Side-chain choices in a nanobody against a DUF4926 protein

The target is a bacterial DUF4926 domain-containing protein, or possibly one domain of it. Its site consists mostly of strands, where hydrophobic side chains lie among acidic and polar ones.

Target sequence: MHTINLTRRKGDRRKIYRNFVTAYPLSLVRNMIPELDRVILTTNIPEYGLEKGDMGTVVLVHQGGKGYEVEFITLDGETVAIVSLFAAQVRPISSREIAHARVIN

Starting nanobody sequence: EVQLVESGGGLVKPGGSLRLSCAASGFTGDFPRDAWFRQAPGKEREFVSAILVNYRTHYADSVKGRFTISRDNAKNSLYLQMNSLRAEDTAVYYCARLEGMGALQNPGDYDYWGQGTLVTVSS

The predicted pose of the binder on its target:
Amino acid sequence: MHTINLTRRKGDRRKIYRNFVTAYPLSLVRNMIPELDRVILTTNIPEYGLEKGDMGTVVLVHQGGKGYEVEFITLDGETVAIVSLFAAQVRPISSREIAHARVIN
Amino acid sequence: EVQLVESGGGLVKPGGSLRLSCAASGFTGDFPRDAWFRQAPGKEREFVSAILVNYRTHYADSVKGRFTISRDNAKNSLYLQMNSLRAEDTAVYYCARLEGMGALQNPGDYDYWGQGTLVTVSS
Repeated sequence: MHTINLTRRKGDRRKIYRNFVTAYPLSLVRNMIPELDRVILTTNIPEYGLEKGDMGTVVLVHQGGKGYEVEFITLDGETVAIVSLFAAQVRPISSREIAHARVIN
Repeated sequence: EVQLVESGGGLVKPGGSLRLSCAASGFTGDFPRDAWFRQAPGKEREFVSAILVNYRTHYADSVKGRFTISRDNAKNSLYLQMNSLRAEDTAVYYCARLEGMGALQNPGDYDYWGQGTLVTVSS
């Protein structure tokens, strides 16, 4: 069993920290994908059986849109994975897209 | 210095209930993801449940409907209410926190672990 003795802190600060304004320009905030939006993987994640083009749902927005927690489920509702992804690893869906089904192995 | 300390394990009969607690100290992470894992003798550590900073919850199929994860941010504590316990729930239960990148179900991705608390479900 590993002993975990690392320092971190949780202040009573807003989720938009004072330094986020300077490190997260307003244009980045406007590109944020909202919680519960559908996203499409832009890359493969083979360790979880996920492929480019797979659709997931944002369940948490990390750091103003630098990353997302994304849930991938089968069409019958079973969770395949819930993974944290960098913003570049997903894109929003488009109104002109048609969904395709992929059979997982 | 970051520490997670579990408590509340013990011996319980099948069908019974038990509530586990995990006290956290020393954390400065902004968006932690907290989870319970368990390890039965001779088996690998397996995912039980996770809760995100926005209180969304996720459960392993084997515990859905019987276990409830919760967190009290004012007390910096994580809980697992375990109802309708079965013999196969016997394990050492660990709380863990994921601050970096990773998958909620993958124990190798978690940054901090408690020492574990034993739950024995037996007649």

All structures and binding effects described here are computed predictions, not measurements. Numbering is sequential along each chain and follows no antibody scheme. Each variant is made from the best binder so far, called the template, and compared with it.

The first edit is Gly26Asp, at a CDR1 glycine with no steady target contact. The binder ends up with better predicted binding, and this variant becomes the template. Asp26 makes no steady contact either, but the pose shifts and the backbone of binder Ala103 gains a hydrogen bond to target Tyr48. The benefit is probably indirect.

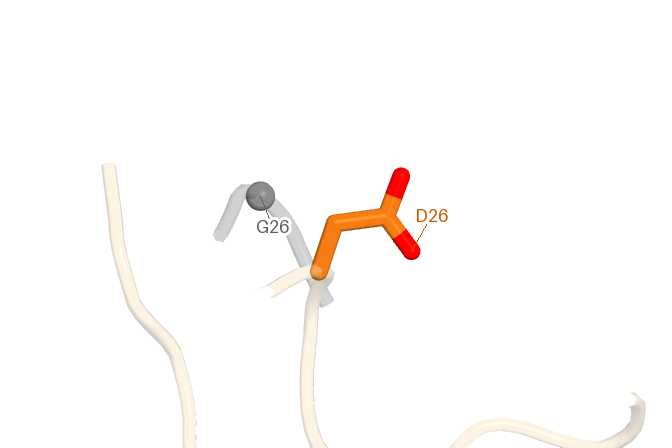
Gly26Asp, with the old residue gray and the new one orange; target residues, blue in close-ups, are too distant to appear. Only one of the repeated predictions is pictured each time, with dashes for its possible hydrogen bonds; the text follows the consensus of the predictions, so the two can differ.

In CDR3, Leu104 rests against target Ile82 and forms a backbone-to-backbone hydrogen bond with it. Leu104Val appears to impair predicted binding. Valine keeps both interactions, though the pose shifts, so the contacts alone do not explain the loss. The shorter side chain may fit less snugly.

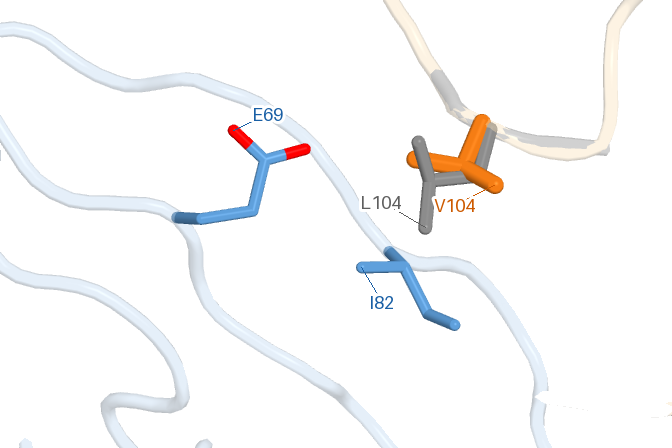
Leu104Val beside target Glu69 and Ile82.

Gly100Tyr puts a large ring on a CDR3 residue that only grazes target Ser84. Compared with the template, it produces looser predicted binding. The tyrosine lies against target Arg14 and Tyr17 and hydrogen-bonds to the arginine, while binder Asp61 meets target Glu78. However, the pose moves and binder Ala103 loses its bond to target Tyr48. The rearrangement may cost more than the added contacts return.

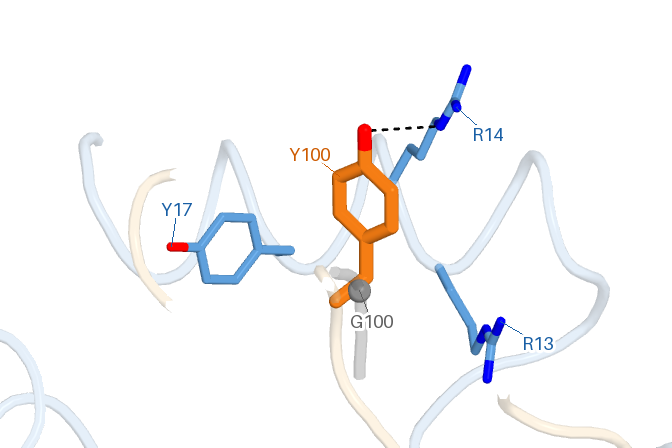
Gly100Tyr with target Arg13, Arg14 and Tyr17.

Gly102, also in CDR3, hydrogen-bonds through its backbone to target Ser84, including a link between the main chains. With Gly102Thr, modelled binding gets much worse. The variant cannot be placed reliably on the target. A likely reason is that such close backbone pairing leaves no room for a branched side chain.

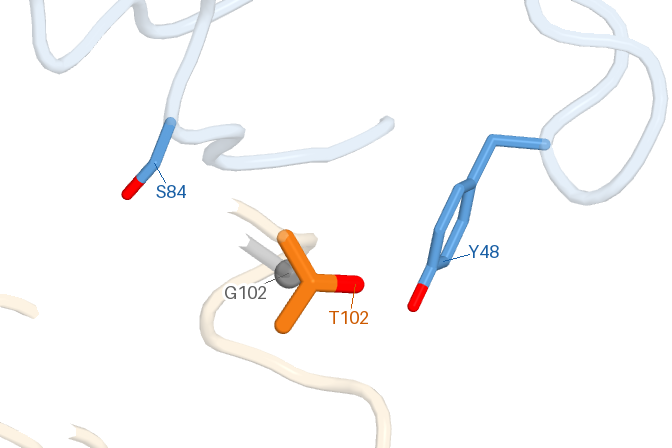
Gly102Thr with target Tyr48 and Ser84.

Next is Arg56Leu in CDR2. The arginine lies against target Glu35, Leu36 and Val59, forming a salt bridge to the glutamate and a hydrogen bond to the valine's backbone. The predicted verdict is a greatly impaired binder. Leucine keeps only the packing against target Val59, the pose shifts, and the bond from binder Ala103 to target Tyr48 disappears. This acidic spot seems to call for arginine's reach, charge and hydrogen-bond donors.

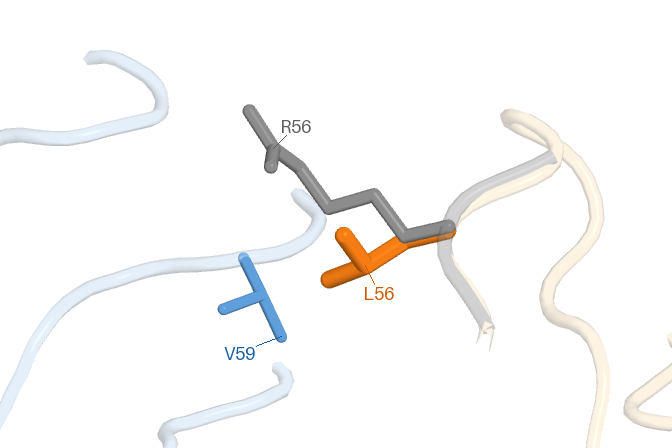
Arg56Leu beside target Val59.

Gly100Thr and Met101Asn come together in CDR3. The glycine brushes target Ser84, while the methionine spreads across target Ser84, Leu85 and Phe86. The binder ends up far worse in predicted binding, with no dependable pose. Replacing a long hydrophobic side chain with a short polar one plausibly removes useful packing, but the effects of the two edits cannot be separated.

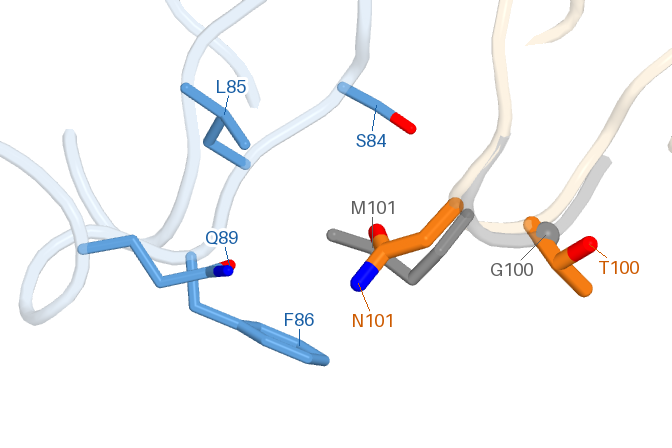
Gly100Thr and Met101Asn, overlaid on the template's pose, with target Ser84, Leu85, Phe86 and Gln89.

Phe31 in CDR1 touches target His62, Gln63 and Ser84 in the current template. Phe31Asp appears to improve predicted binding, and it is carried forward alongside Gly26Asp. The aspartate both touches and hydrogen-bonds to target His62. The pose also shifts, bringing binder Met101 against target Phe20. A small hydrogen-bond acceptor probably suits this polar patch better than a bulky ring, although the new packing elsewhere may contribute.

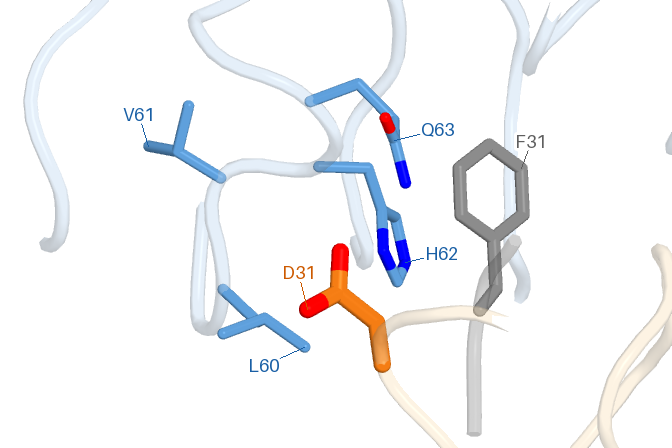
Phe31Asp with target Leu60, Val61, His62 and Gln63.

The next variant combines Arg33Gly and Met101Ile. Arg33 in CDR1 touches target His62 and forms a salt bridge with target Glu69, while Met101 now contacts target Ile16, Phe20, Ser84, Leu85 and Phe86. Against the template, the pair produces far looser computed binding, and no trustworthy pose emerges. Glycine cannot make the salt bridge, and isoleucine is shorter and less flexible than methionine. Either change, or both, could be responsible.

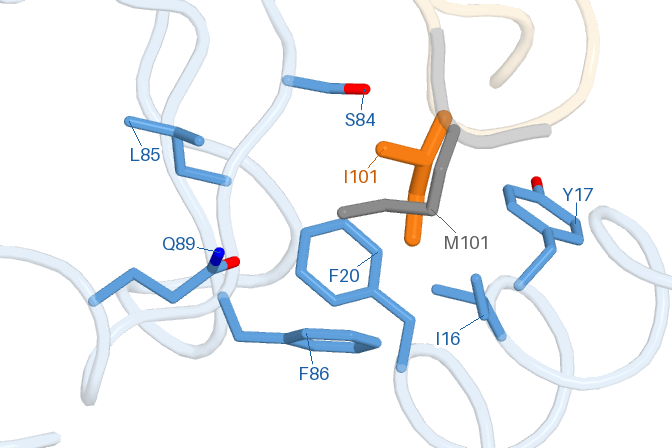
Met101Ile, overlaid on the template's pose, with target residues including Ile16, Phe20, Leu85 and Phe86.

Leu52Arg is paired with Tyr110Phe. Leu52 in CDR2 sits against target Val59 and Leu60, whereas Tyr110 in CDR3 has no lasting target contact. Here predicted binding gets much worse, and the binder's placement becomes uncertain. Forcing a long, charged side chain onto a hydrophobic patch is the likelier cause, though neither edit is tested alone.

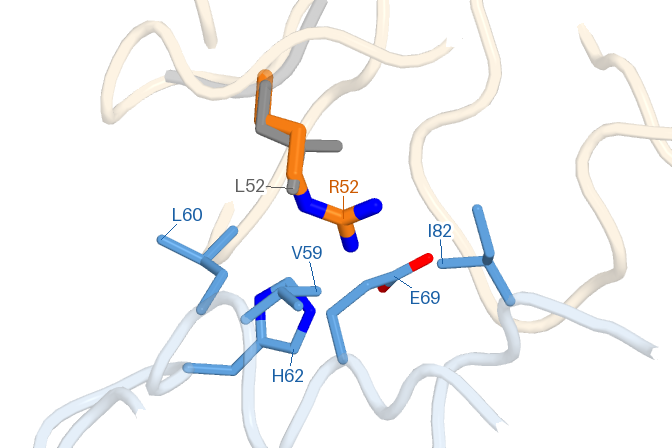
Leu52Arg, overlaid on the template's pose, with target Val59, Leu60, His62, Glu69 and Ile82.

Met101Tyr changes only the methionine, which lies among target Ile16, Phe20 and the stretch from Ser84 to Phe86. The computed verdict is an impaired binder. Tyrosine still covers that stretch and reaches target Arg8, but it loses target Ile16 and Phe20. A rigid ring probably follows this largely hydrophobic surface less well than a flexible chain does.

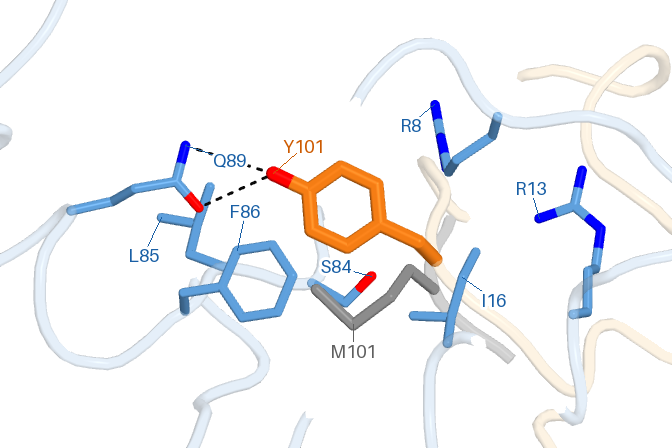
Met101Tyr with target residues including Arg8, Ile16, Ser84, Leu85 and Phe86.

Asp30 in CDR1 touches and hydrogen-bonds to target Gln63, and its backbone bonds to target Tyr17. With Asp30Ser, the binder is predicted to end up binding about as well as before, so the template keeps aspartate. Serine loses those bonds and only skims target Gln63. Such polar contacts may be worth little, perhaps because water can satisfy the same groups.

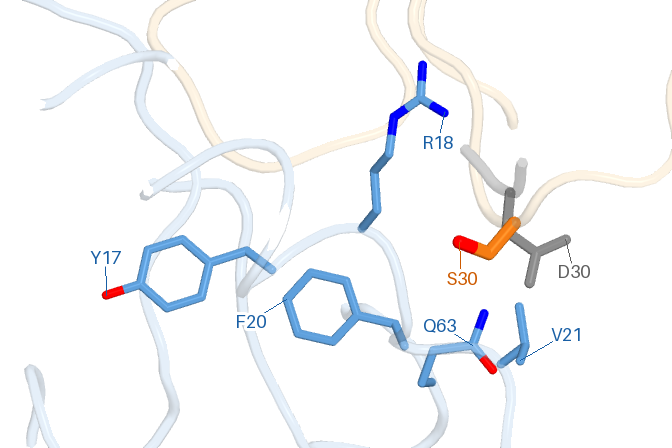
Asp30Ser with target Tyr17, Arg18, Phe20, Val21 and Gln63.

Asn54 in CDR2 hydrogen-bonds to target Glu35 and the backbone of target Val59, and it leans on target Leu60. Asn54Ile appears to impair modelled binding severely. Isoleucine holds no steady contact, and binder Arg56 also loses its packing against target Glu35 and Leu36. The asparagine's amide probably anchors this part of the loop and so helps position the arginine.

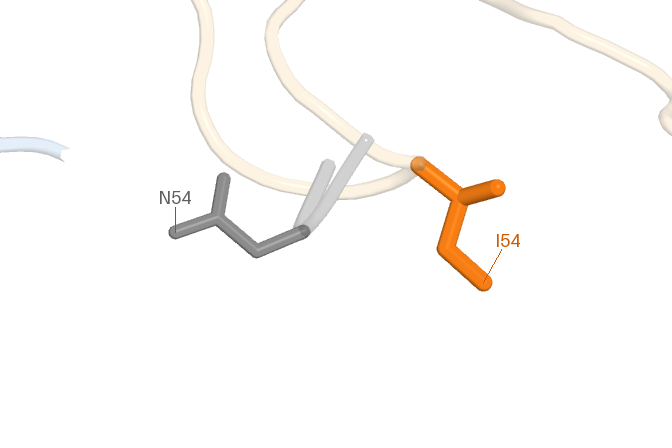
Asn54Ile, with no target residue near enough to be drawn.

Asp31Ser and Met101His are made together. The aspartate bonds to target His62, and the methionine spans target Ile16, Phe20 and Ser84 to Phe86. Relative to the template, these edits produce far looser predicted binding. Serine preserves the contacts with target His62. The new histidine hydrogen-bonds to the backbone of target Ser84 but loses the methionine's packing, and binder Arg56 no longer packs against target Glu35. This points toward position 101, without excluding a cost from removing the charge at 31.

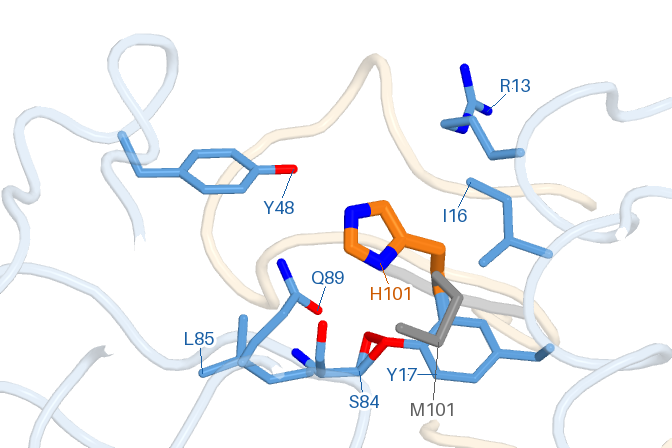
Met101His with target residues including Ile16, Tyr48, Ser84 and Leu85.

Arg33Lys keeps the positive charge on the CDR1 residue that touches target His62 and pairs with target Glu69. With this edit, predicted binding gets worse. Lysine retains the salt bridge but loses the histidine contact, while binder Asn106 gains a hydrogen bond to target Tyr48. Charge alone seems insufficient, and arginine's broad, flat end group may supply packing that lysine cannot.

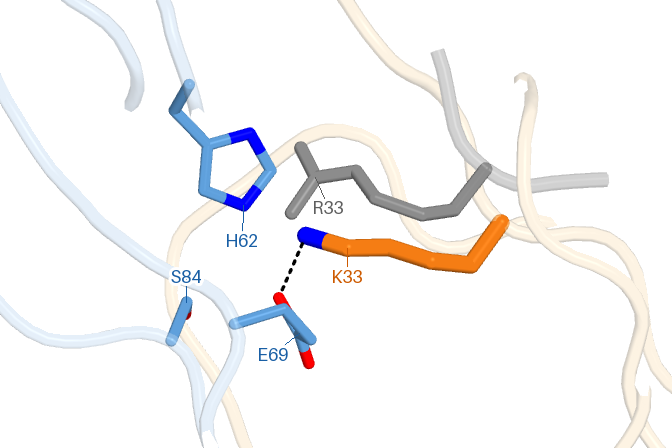
Arg33Lys with target His62, Glu69 and Ser84.

His58Phe and Asn106Arg alter different loops. His58 in CDR2 rests on target Ile82, and Asn106 in CDR3 scarcely reaches target Tyr48. The predicted verdict is an improved binder, and both edits enter the template. Phenylalanine contacts target Val59 and Glu71 as well as Ile82, and the new arginine lies against target Tyr48. Binder Arg33 also gains a hydrogen bond to target Ser84. Fuller packing is a plausible explanation, but neither edit can be credited alone.

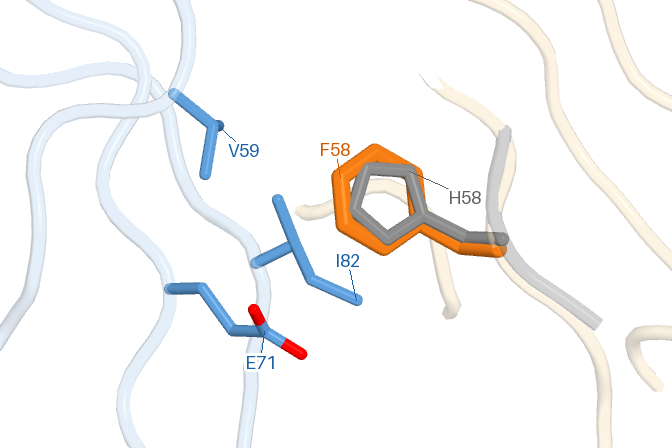
His58Phe with target Val59, Glu71 and Ile82.

Arg33 now engages target His62, Glu69 and Ser84. As for Arg33Asn, the binder ends up with far worse predicted binding. Asparagine makes only glancing contact with target Leu60 and Glu69, and the pose shifts. It presumably lacks both the length and the charge needed here, which fits the smaller loss with lysine, where the salt bridge survives.

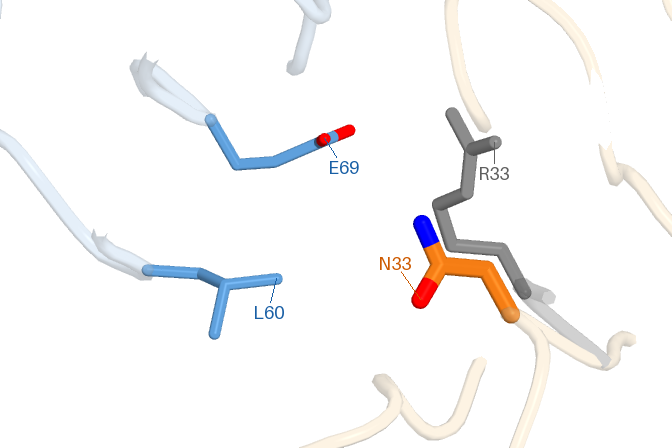
Arg33Asn with target Leu60 and Glu69.

Arg106Leu replaces the CDR3 arginine that lies against target Tyr48. It appears to have essentially no effect on predicted binding, and the template keeps arginine. Leucine rests on the same tyrosine, suggesting that this contact depends more on side-chain surface than on charge.

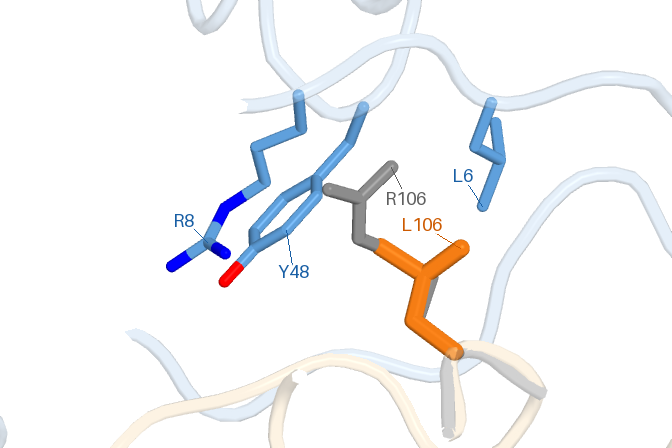
Arg106Leu with target Leu6, Arg8 and Tyr48.

The best design overall carries Gly26Asp, Phe31Asp, His58Phe and Asn106Arg. It is predicted to bind far better than the starting nanobody, and its interface is modelled with confidence.

Final nanobody sequence: EVQLVESGGGLVKPGGSLRLSCAASDFTGDDPRDAWFRQAPGKEREFVSAILVNYRTFYADSVKGRFTISRDNAKNSLYLQMNSLRAEDTAVYYCARLEGMGALQRPGDYDYWGQGTLVTVSS

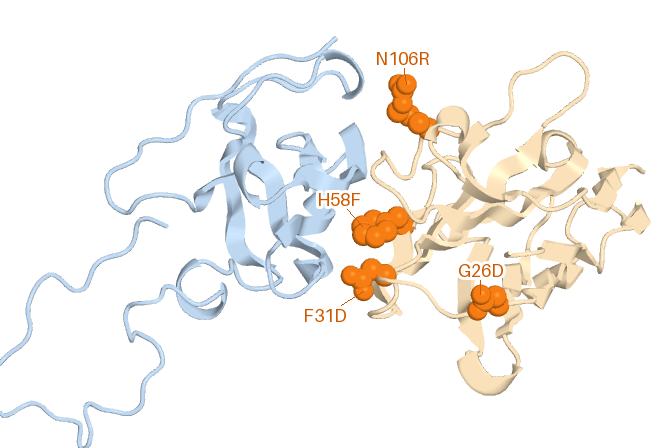
The whole final complex, with the target pale blue, the binder pale orange and the side chains that differ from the start as orange spheres.

The predictions favor a binder whose CDR3 pairs its backbone with the target strand at Ile82 and Ser84. In that loop, they prefer glycine at 100 and 102, flexible, hydrophobic methionine at 101, and leucine over valine at 104. Either arginine or leucine serves at 106, against target Tyr48.

In CDR2, they favor Leu52 on target Val59 and Leu60, with Asn54 and Arg56 bonding to target Glu35 and the nearby backbone. Phenylalanine fits at 58, although it is tested only alongside another edit. In CDR1, they favor aspartate at 31 facing target His62 and arginine at 33 reaching target Glu69. Aspartate at 26 seems to help indirectly, and position 30 tolerates serine.

The changes to avoid, on these predictions, are adding bulk at the CDR3 glycines 100 and 102, replacing Met101 with a ring, shortening Arg33, and exchanging Asn54 or Arg56 for a hydrophobic residue. Paired edits also warn, less firmly, against a charge at 52 and a short polar or branched residue at 101.